Interviewer: The target is a C-type lectin domain-containing protein from Elapidae: MGLLLVAFSLNGIGADHHCPSDWYSFDKFCYKFIKQWKSWNDAEASCARLQDSSHLASIHSQAEIFRVQKVIFMNTVLYDDVWIGLSDPWENRTWVWSDGSAYDYTSWVSEKPSAVDEEQHCVHLSSSSRYREWEAASCESNNYFICKM

The starting minibinder is: MSELERRYESLKARYERLKAAGALDGIPEEDADMFLERVKESLDTGKDLAKAASLVSQVEDKISLYEAAAQ

Designer: All structures and binding effects here come from computation rather than measurement.

Interviewer: The first mutant combines M34Q and L55A. Binder M34 rests against the target's K35 and W37, and binder L55 against its D80. What happens?

Designer: Predicted binding is essentially unchanged, so we keep the starting design. Q34 touches only W37, A55 has no stable contact, and binder K51 stops packing against D80. The lost contacts seem to contribute little.

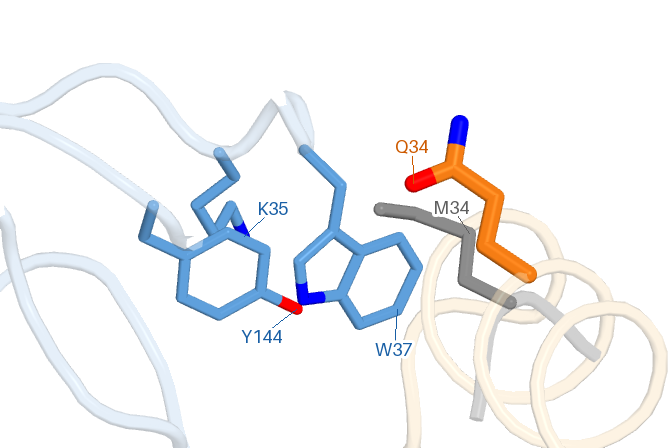
M34Q near target K35, W37 and Y144, with the old side chain gray, the new one orange and target residues blue. Throughout, dashed lines are the polar contacts of just the one model drawn; some don't hold up in repeat predictions, and the text doesn't count them.

Interviewer: What about M34Y with Q58F? Q58, in the binder's third helix, lies against target Y79 and hydrogen-bonds to its backbone.

Designer: The modelled interface deteriorates sharply, and no reliable binding arrangement emerges. Phenylalanine cannot make that hydrogen bond, and tyrosine may be too bulky at 34. Either could be responsible.

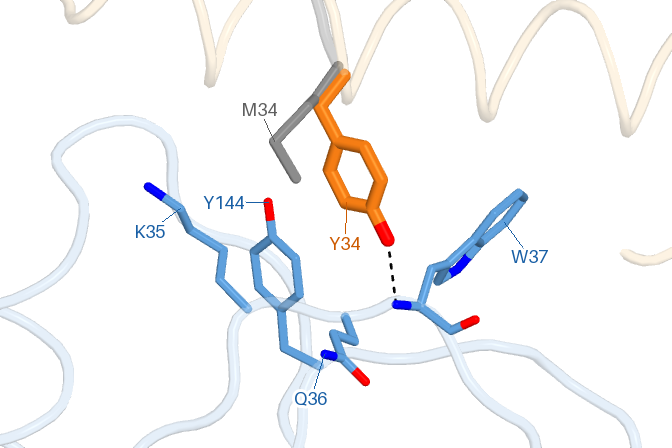
M34Y beside target K35, Q36, W37 and Y144.

Interviewer: Suppose we make K51N and Q58V. Binder K51 forms salt bridges with target D80 and D81, packs against D80 and hydrogen-bonds to N143.

Designer: That is predicted to diminish binding greatly, leaving the binder's placement uncertain. Asparagine lacks the charge for those acidic residues, and valine cannot hydrogen-bond to Y79, so two polar anchors probably go at once.

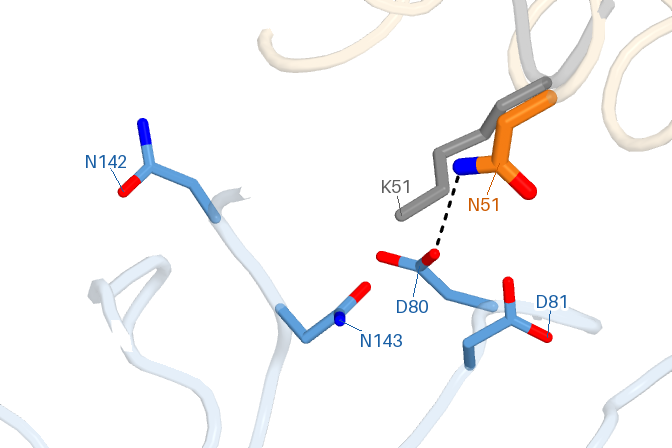
K51N with target D80, D81, N142 and N143.

Interviewer: And D31T with M34W? D31, in the binder's second helix along with M34, forms a salt bridge with target K35 and touches L78.

Designer: This mutant is far inferior by the score, with no dependable model of the complex. Threonine gives up the negative charge, while tryptophan, like tyrosine earlier, may crowd position 34.

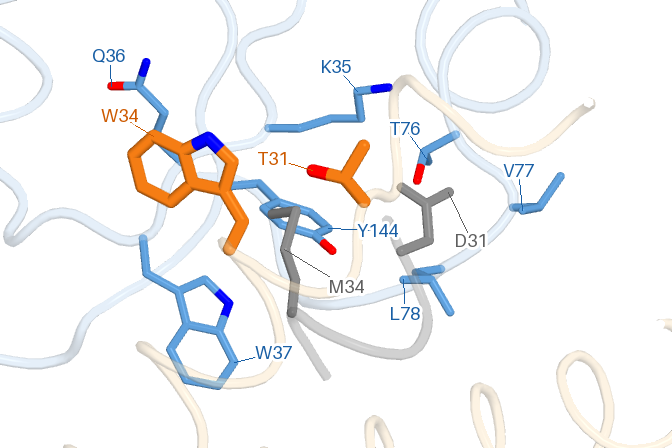
M34W and D31T amid target K35, Q36, W37, T76, V77, L78 and Y144.

Interviewer: How do M34R and L55F fare? They replace the methionine on target K35 and W37 and the leucine on D80.

Designer: They are predicted to boost binding greatly, and this becomes the working design. R34 lies against W37, F55 reaches both W37 and D80, and binder K62 gains target V77. An arginine and an aromatic ring can each pair well with tryptophan, which may explain the gain, though I cannot divide the credit.

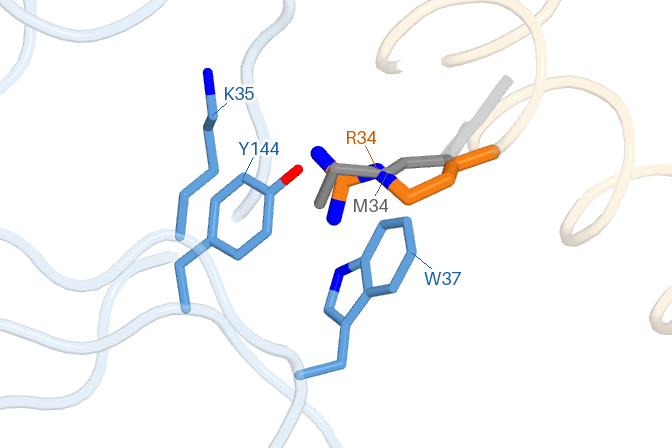
M34R near target K35, W37 and Y144.

Interviewer: From there, take D31E and R38L. In this design, binder D31 packs and pairs with target K35, and binder R38 lies against W37.

Designer: The mutant is predicted to bind much more weakly. Yet E31 keeps the salt bridge and adds target L78 and a hydrogen bond to T76, L38 still touches W37, and binder P28 gains L78. The contacts do not explain the loss.

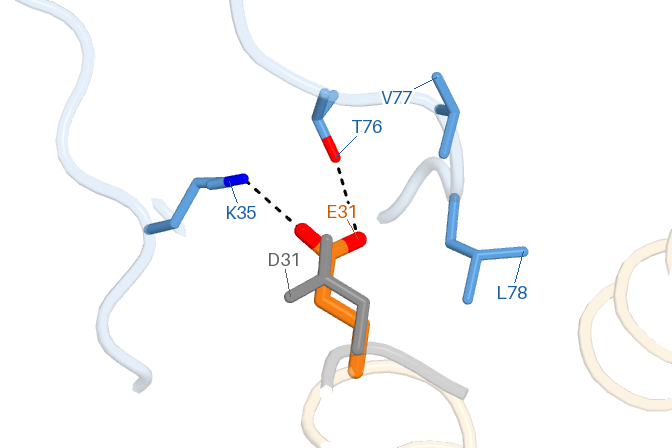
D31E beside target K35, T76, V77 and L78.

Interviewer: What about K51I and K62I? Binder K51 engages target D80, D81 and N143, while K62 rests on V77 and L78.

Designer: The modelled interface deteriorates severely, and the binder has no convincing placement. Isoleucine might suit the hydrophobic neighbours of 62, but at 51 it offers the aspartates no charge, making that the likelier problem.

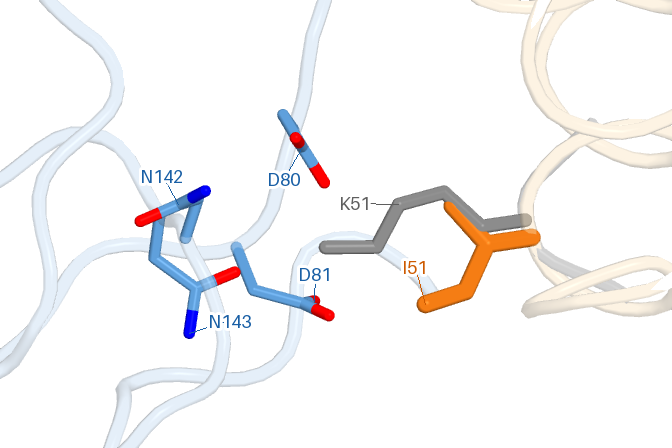
K51I, overlaid on the earlier design's pose, with target D80, D81, N142 and N143.

Interviewer: Consider D31S and K51D, replacing the binder's partners for target K35 and for D80 and D81.

Designer: By the score, this is far inferior, and how it would dock is unclear. Serine cannot form a salt bridge, and an aspartate at 51 would probably repel the target's own aspartates.

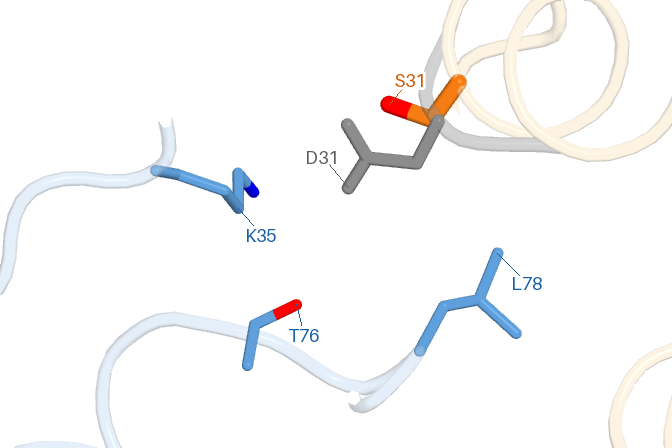
D31S, superimposed on the earlier design's pose, near target K35, T76 and L78.

Interviewer: And K51E with F55Y? The lysine pairs with the target's aspartates, and F55 lies on its W37 and D80.

Designer: Predicted binding diminishes steeply, with no trustworthy arrangement. Tyrosine adds only a hydroxyl, whereas glutamate reverses the charge facing an acidic patch. I suspect K51E, although neither mutation appears alone.

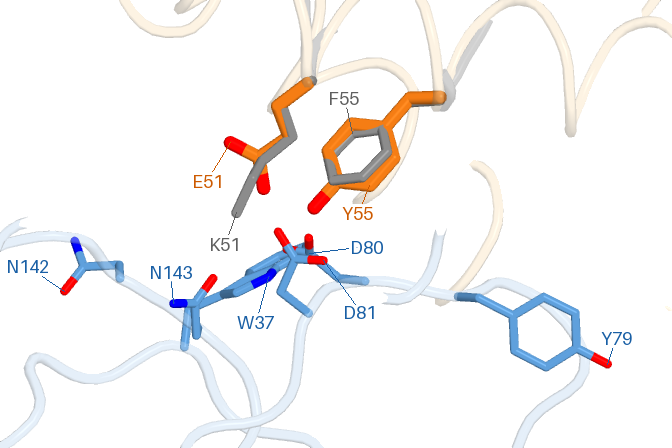
F55Y and K51E, placed on the earlier design's pose, with target W37, Y79, D80, D81, N142 and N143.

Interviewer: Both binder arginines, R34 and R38, touch target W37. What do R34M and R38M do?

Designer: They are predicted to weaken binding greatly. M38 keeps W37, but M34 touches K35 instead. Binder F35 loses target W37 and Y79, and binder P28 loses V77. New contacts form, from binder D48 to N142, K51 to W37 and F55 to Y144, but this rearrangement apparently fails to make up for the lost packing.

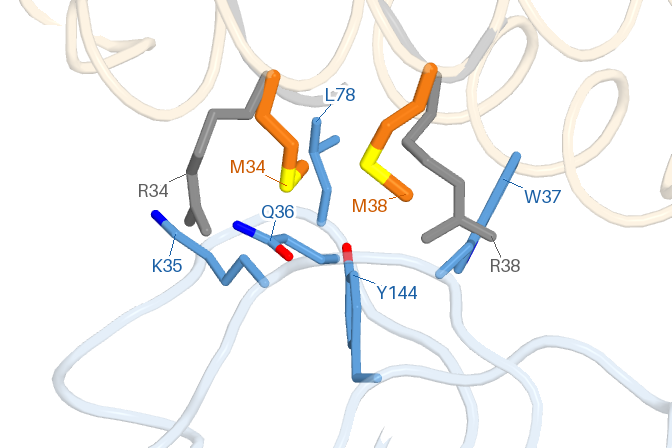
R38M and R34M, with the old binder overlaid on the new pose, near target K35, Q36, W37, L78 and Y144.

Interviewer: What if R38M comes with F55N? Both old residues touch target W37, and F55 also meets D80.

Designer: The modelled interface deteriorates drastically, and the complex has no settled arrangement. Small, polar asparagine probably cannot cover the tryptophan as a ring does, though the methionine may contribute too.

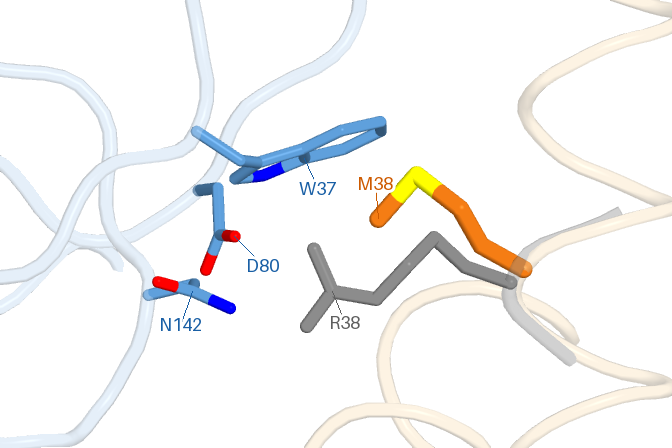
R38M, set on the earlier design's pose, with target W37, D80 and N142.

Interviewer: And D31K with R38M, changing the aspartate at target K35 and the arginine on W37?

Designer: That mutant is predicted to bind far more weakly, without a credible docking position. A lysine facing K35 plausibly turns attraction into repulsion. However, all three mutants containing M38 fare badly, so it may share the blame.

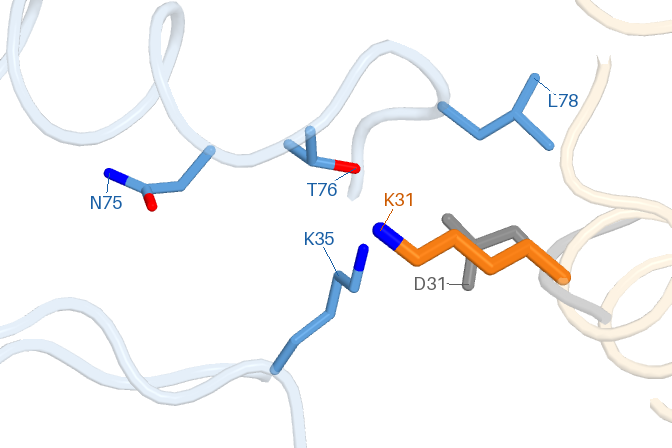
D31K, overlaid on the earlier design's pose, near target K35, N75, T76 and L78.

Interviewer: How about P28L and R38V? P28, in the binder's second helix, touches target V77, and R38 touches W37.

Designer: This is superior by the score and becomes the working design. L28 covers V77 and L78, and V38 keeps W37. Binder I27 now meets target T76 and V77, and binder E30 forms a salt bridge with K35, although K51 loses its packing on D80 and its bond to N143. Leucine may seat this end of the helix better against the hydrophobic loop. Arginine is evidently not essential at 38.

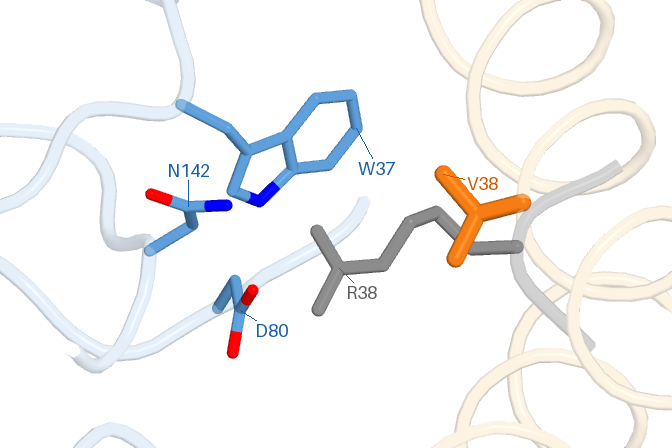
R38V beside target W37, D80 and N142.

Interviewer: From that design, what do L28P and L65R do? Binder L28 lies on target V77 and L78, while L65, in the third helix, has no stable target contact.

Designer: They are predicted to diminish binding sharply, and the binder's position becomes uncertain. Proline presumably covers less of the loop, though arginine at 65 could also disturb the binder itself.

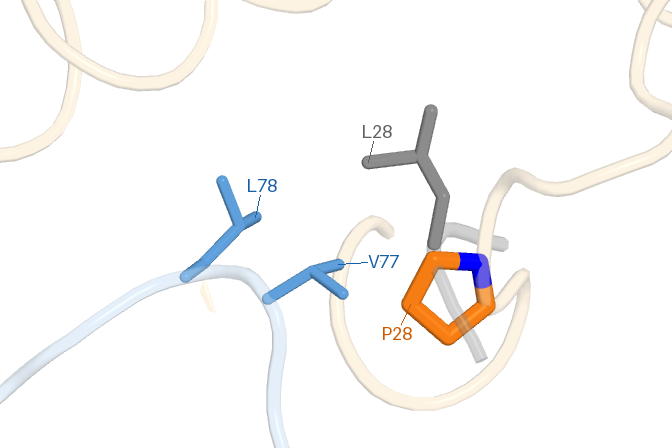
L28P, superimposed on the earlier design's pose, with target V77 and L78.

Interviewer: Suppose L28P comes with K62L. Binder L28 spans target V77 and L78, and K62 now touches just V77.

Designer: The result is much inferior by the score. P28 reaches only V77, and L62 moves to L78. Binder I27 loses T76 and V77, and the salt bridge from E30 to target K35 disappears, suggesting that leucine at 28 helps hold its neighbours in place.

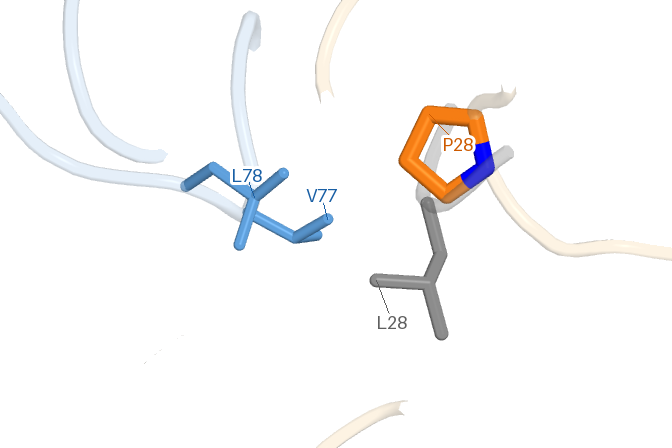
L28P near target V77 and L78.

Interviewer: And A21R with L28P? A21, in the binder's first helix, makes no lasting target contact, while L28 has V77 and L78.

Designer: The modelled interface deteriorates greatly. R21 makes no lasting contact either, and P28 only grazes V77. Binder I27 again loses its contacts, and D31 loses a hydrogen bond to the V77 backbone. Binder K51, V59 and K62 gain contacts with N143, L78 and V77, respectively, apparently to little benefit. With 21 outside the interface, proline is the likely cause.

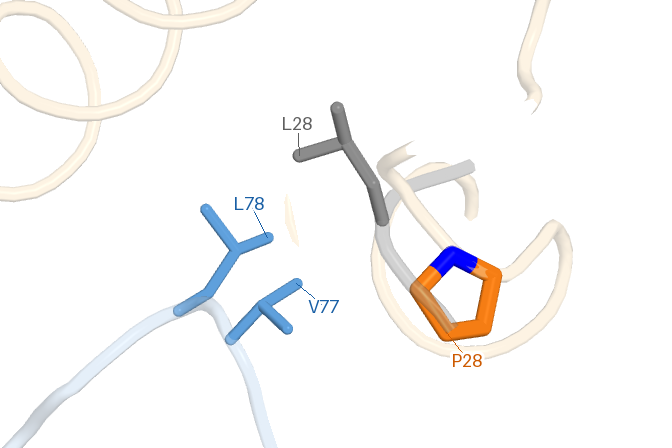
L28P against target V77 and L78.

Interviewer: What about D31Y and F55L? Binder D31 now pairs with target K35, touches L78, and hydrogen-bonds to T76 and the backbone of V77 and L78. F55 lies on W37 and D80.

Designer: Binding is predicted to be far weaker, with no reliable placement. Tyrosine is unlikely to reproduce that compact polar network, and leucine at 55 did not reach W37 in the starting design.

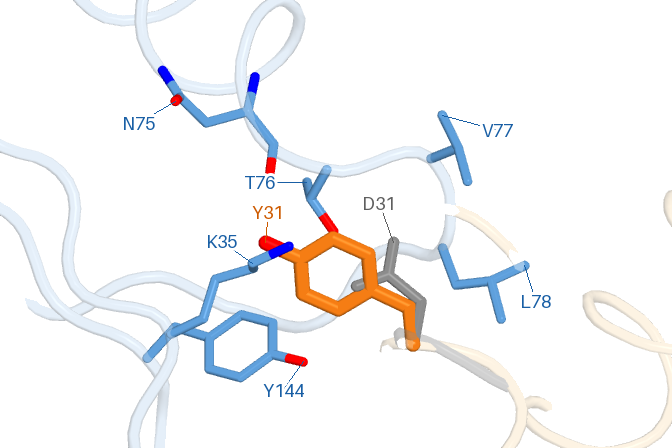
D31Y, placed on the earlier design's pose, among target K35, N75, T76, V77, L78 and Y144.

Interviewer: And L28P with D31E, changing the leucine on target V77 and L78 and the aspartate bonded to K35 and that same loop?

Designer: The pair is predicted to diminish binding greatly. P28 touches only V77, and E31 keeps K35 but loses the loop hydrogen bonds. Binder I27 and E30 lose their contacts too. Glutamate may be too long here, although every return to proline fares badly regardless of its partner.

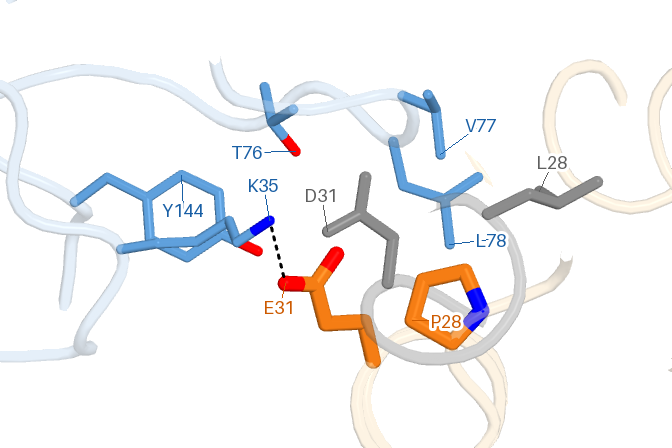
D31E and L28P with target K35, T76, V77, L78 and Y144.

Interviewer: Which design is best overall?

Designer: The one carrying P28L, M34R, R38V and L55F. It is far superior to the start by the score, and its interface is predicted with confidence: MSELERRYESLKARYERLKAAGALDGILEEDADRFLEVVKESLDTGKDLAKAASFVSQVEDKISLYEAAAQ

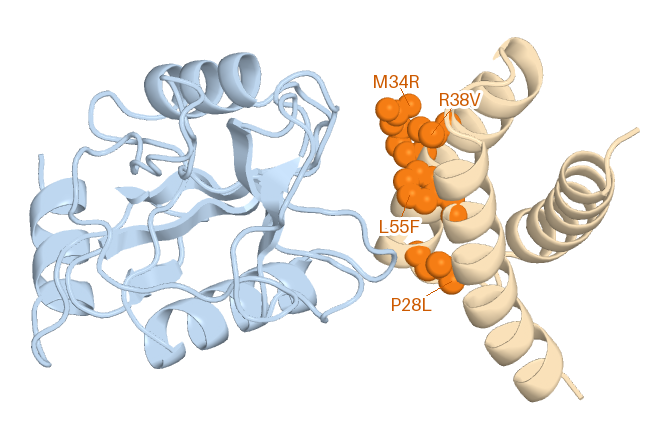
The whole final complex, with the target pale blue, the binder pale orange and side chains that differ from the start as orange spheres.

Interviewer: What does this target want from a binder?

Designer: The predictions favor covering its exposed hydrophobic loop residues and matching the charges on either side. Binder R34, F35, V38 and F55 surround target W37, with F35 also reaching L78 and Y79. Binder I27, L28 and K62 pack against the stretch from T76 to L78, where leucine at 28 looks especially useful.

They also favor a short acidic side chain at binder 31 to engage target K35 and the loop backbone, with E30 alongside. Lysine suits 51, opposite target D80, and glutamine suits 58, where it bonds to the Y79 backbone.

Since the mutations come in pairs, individual preferences remain inferences. Still, the predictions argue against removing or reversing the charges at 31 and 51, and against large aromatics at 34, methionine at 38, hydrophobic replacements at 58, giving up phenylalanine at 55, or restoring proline at 28.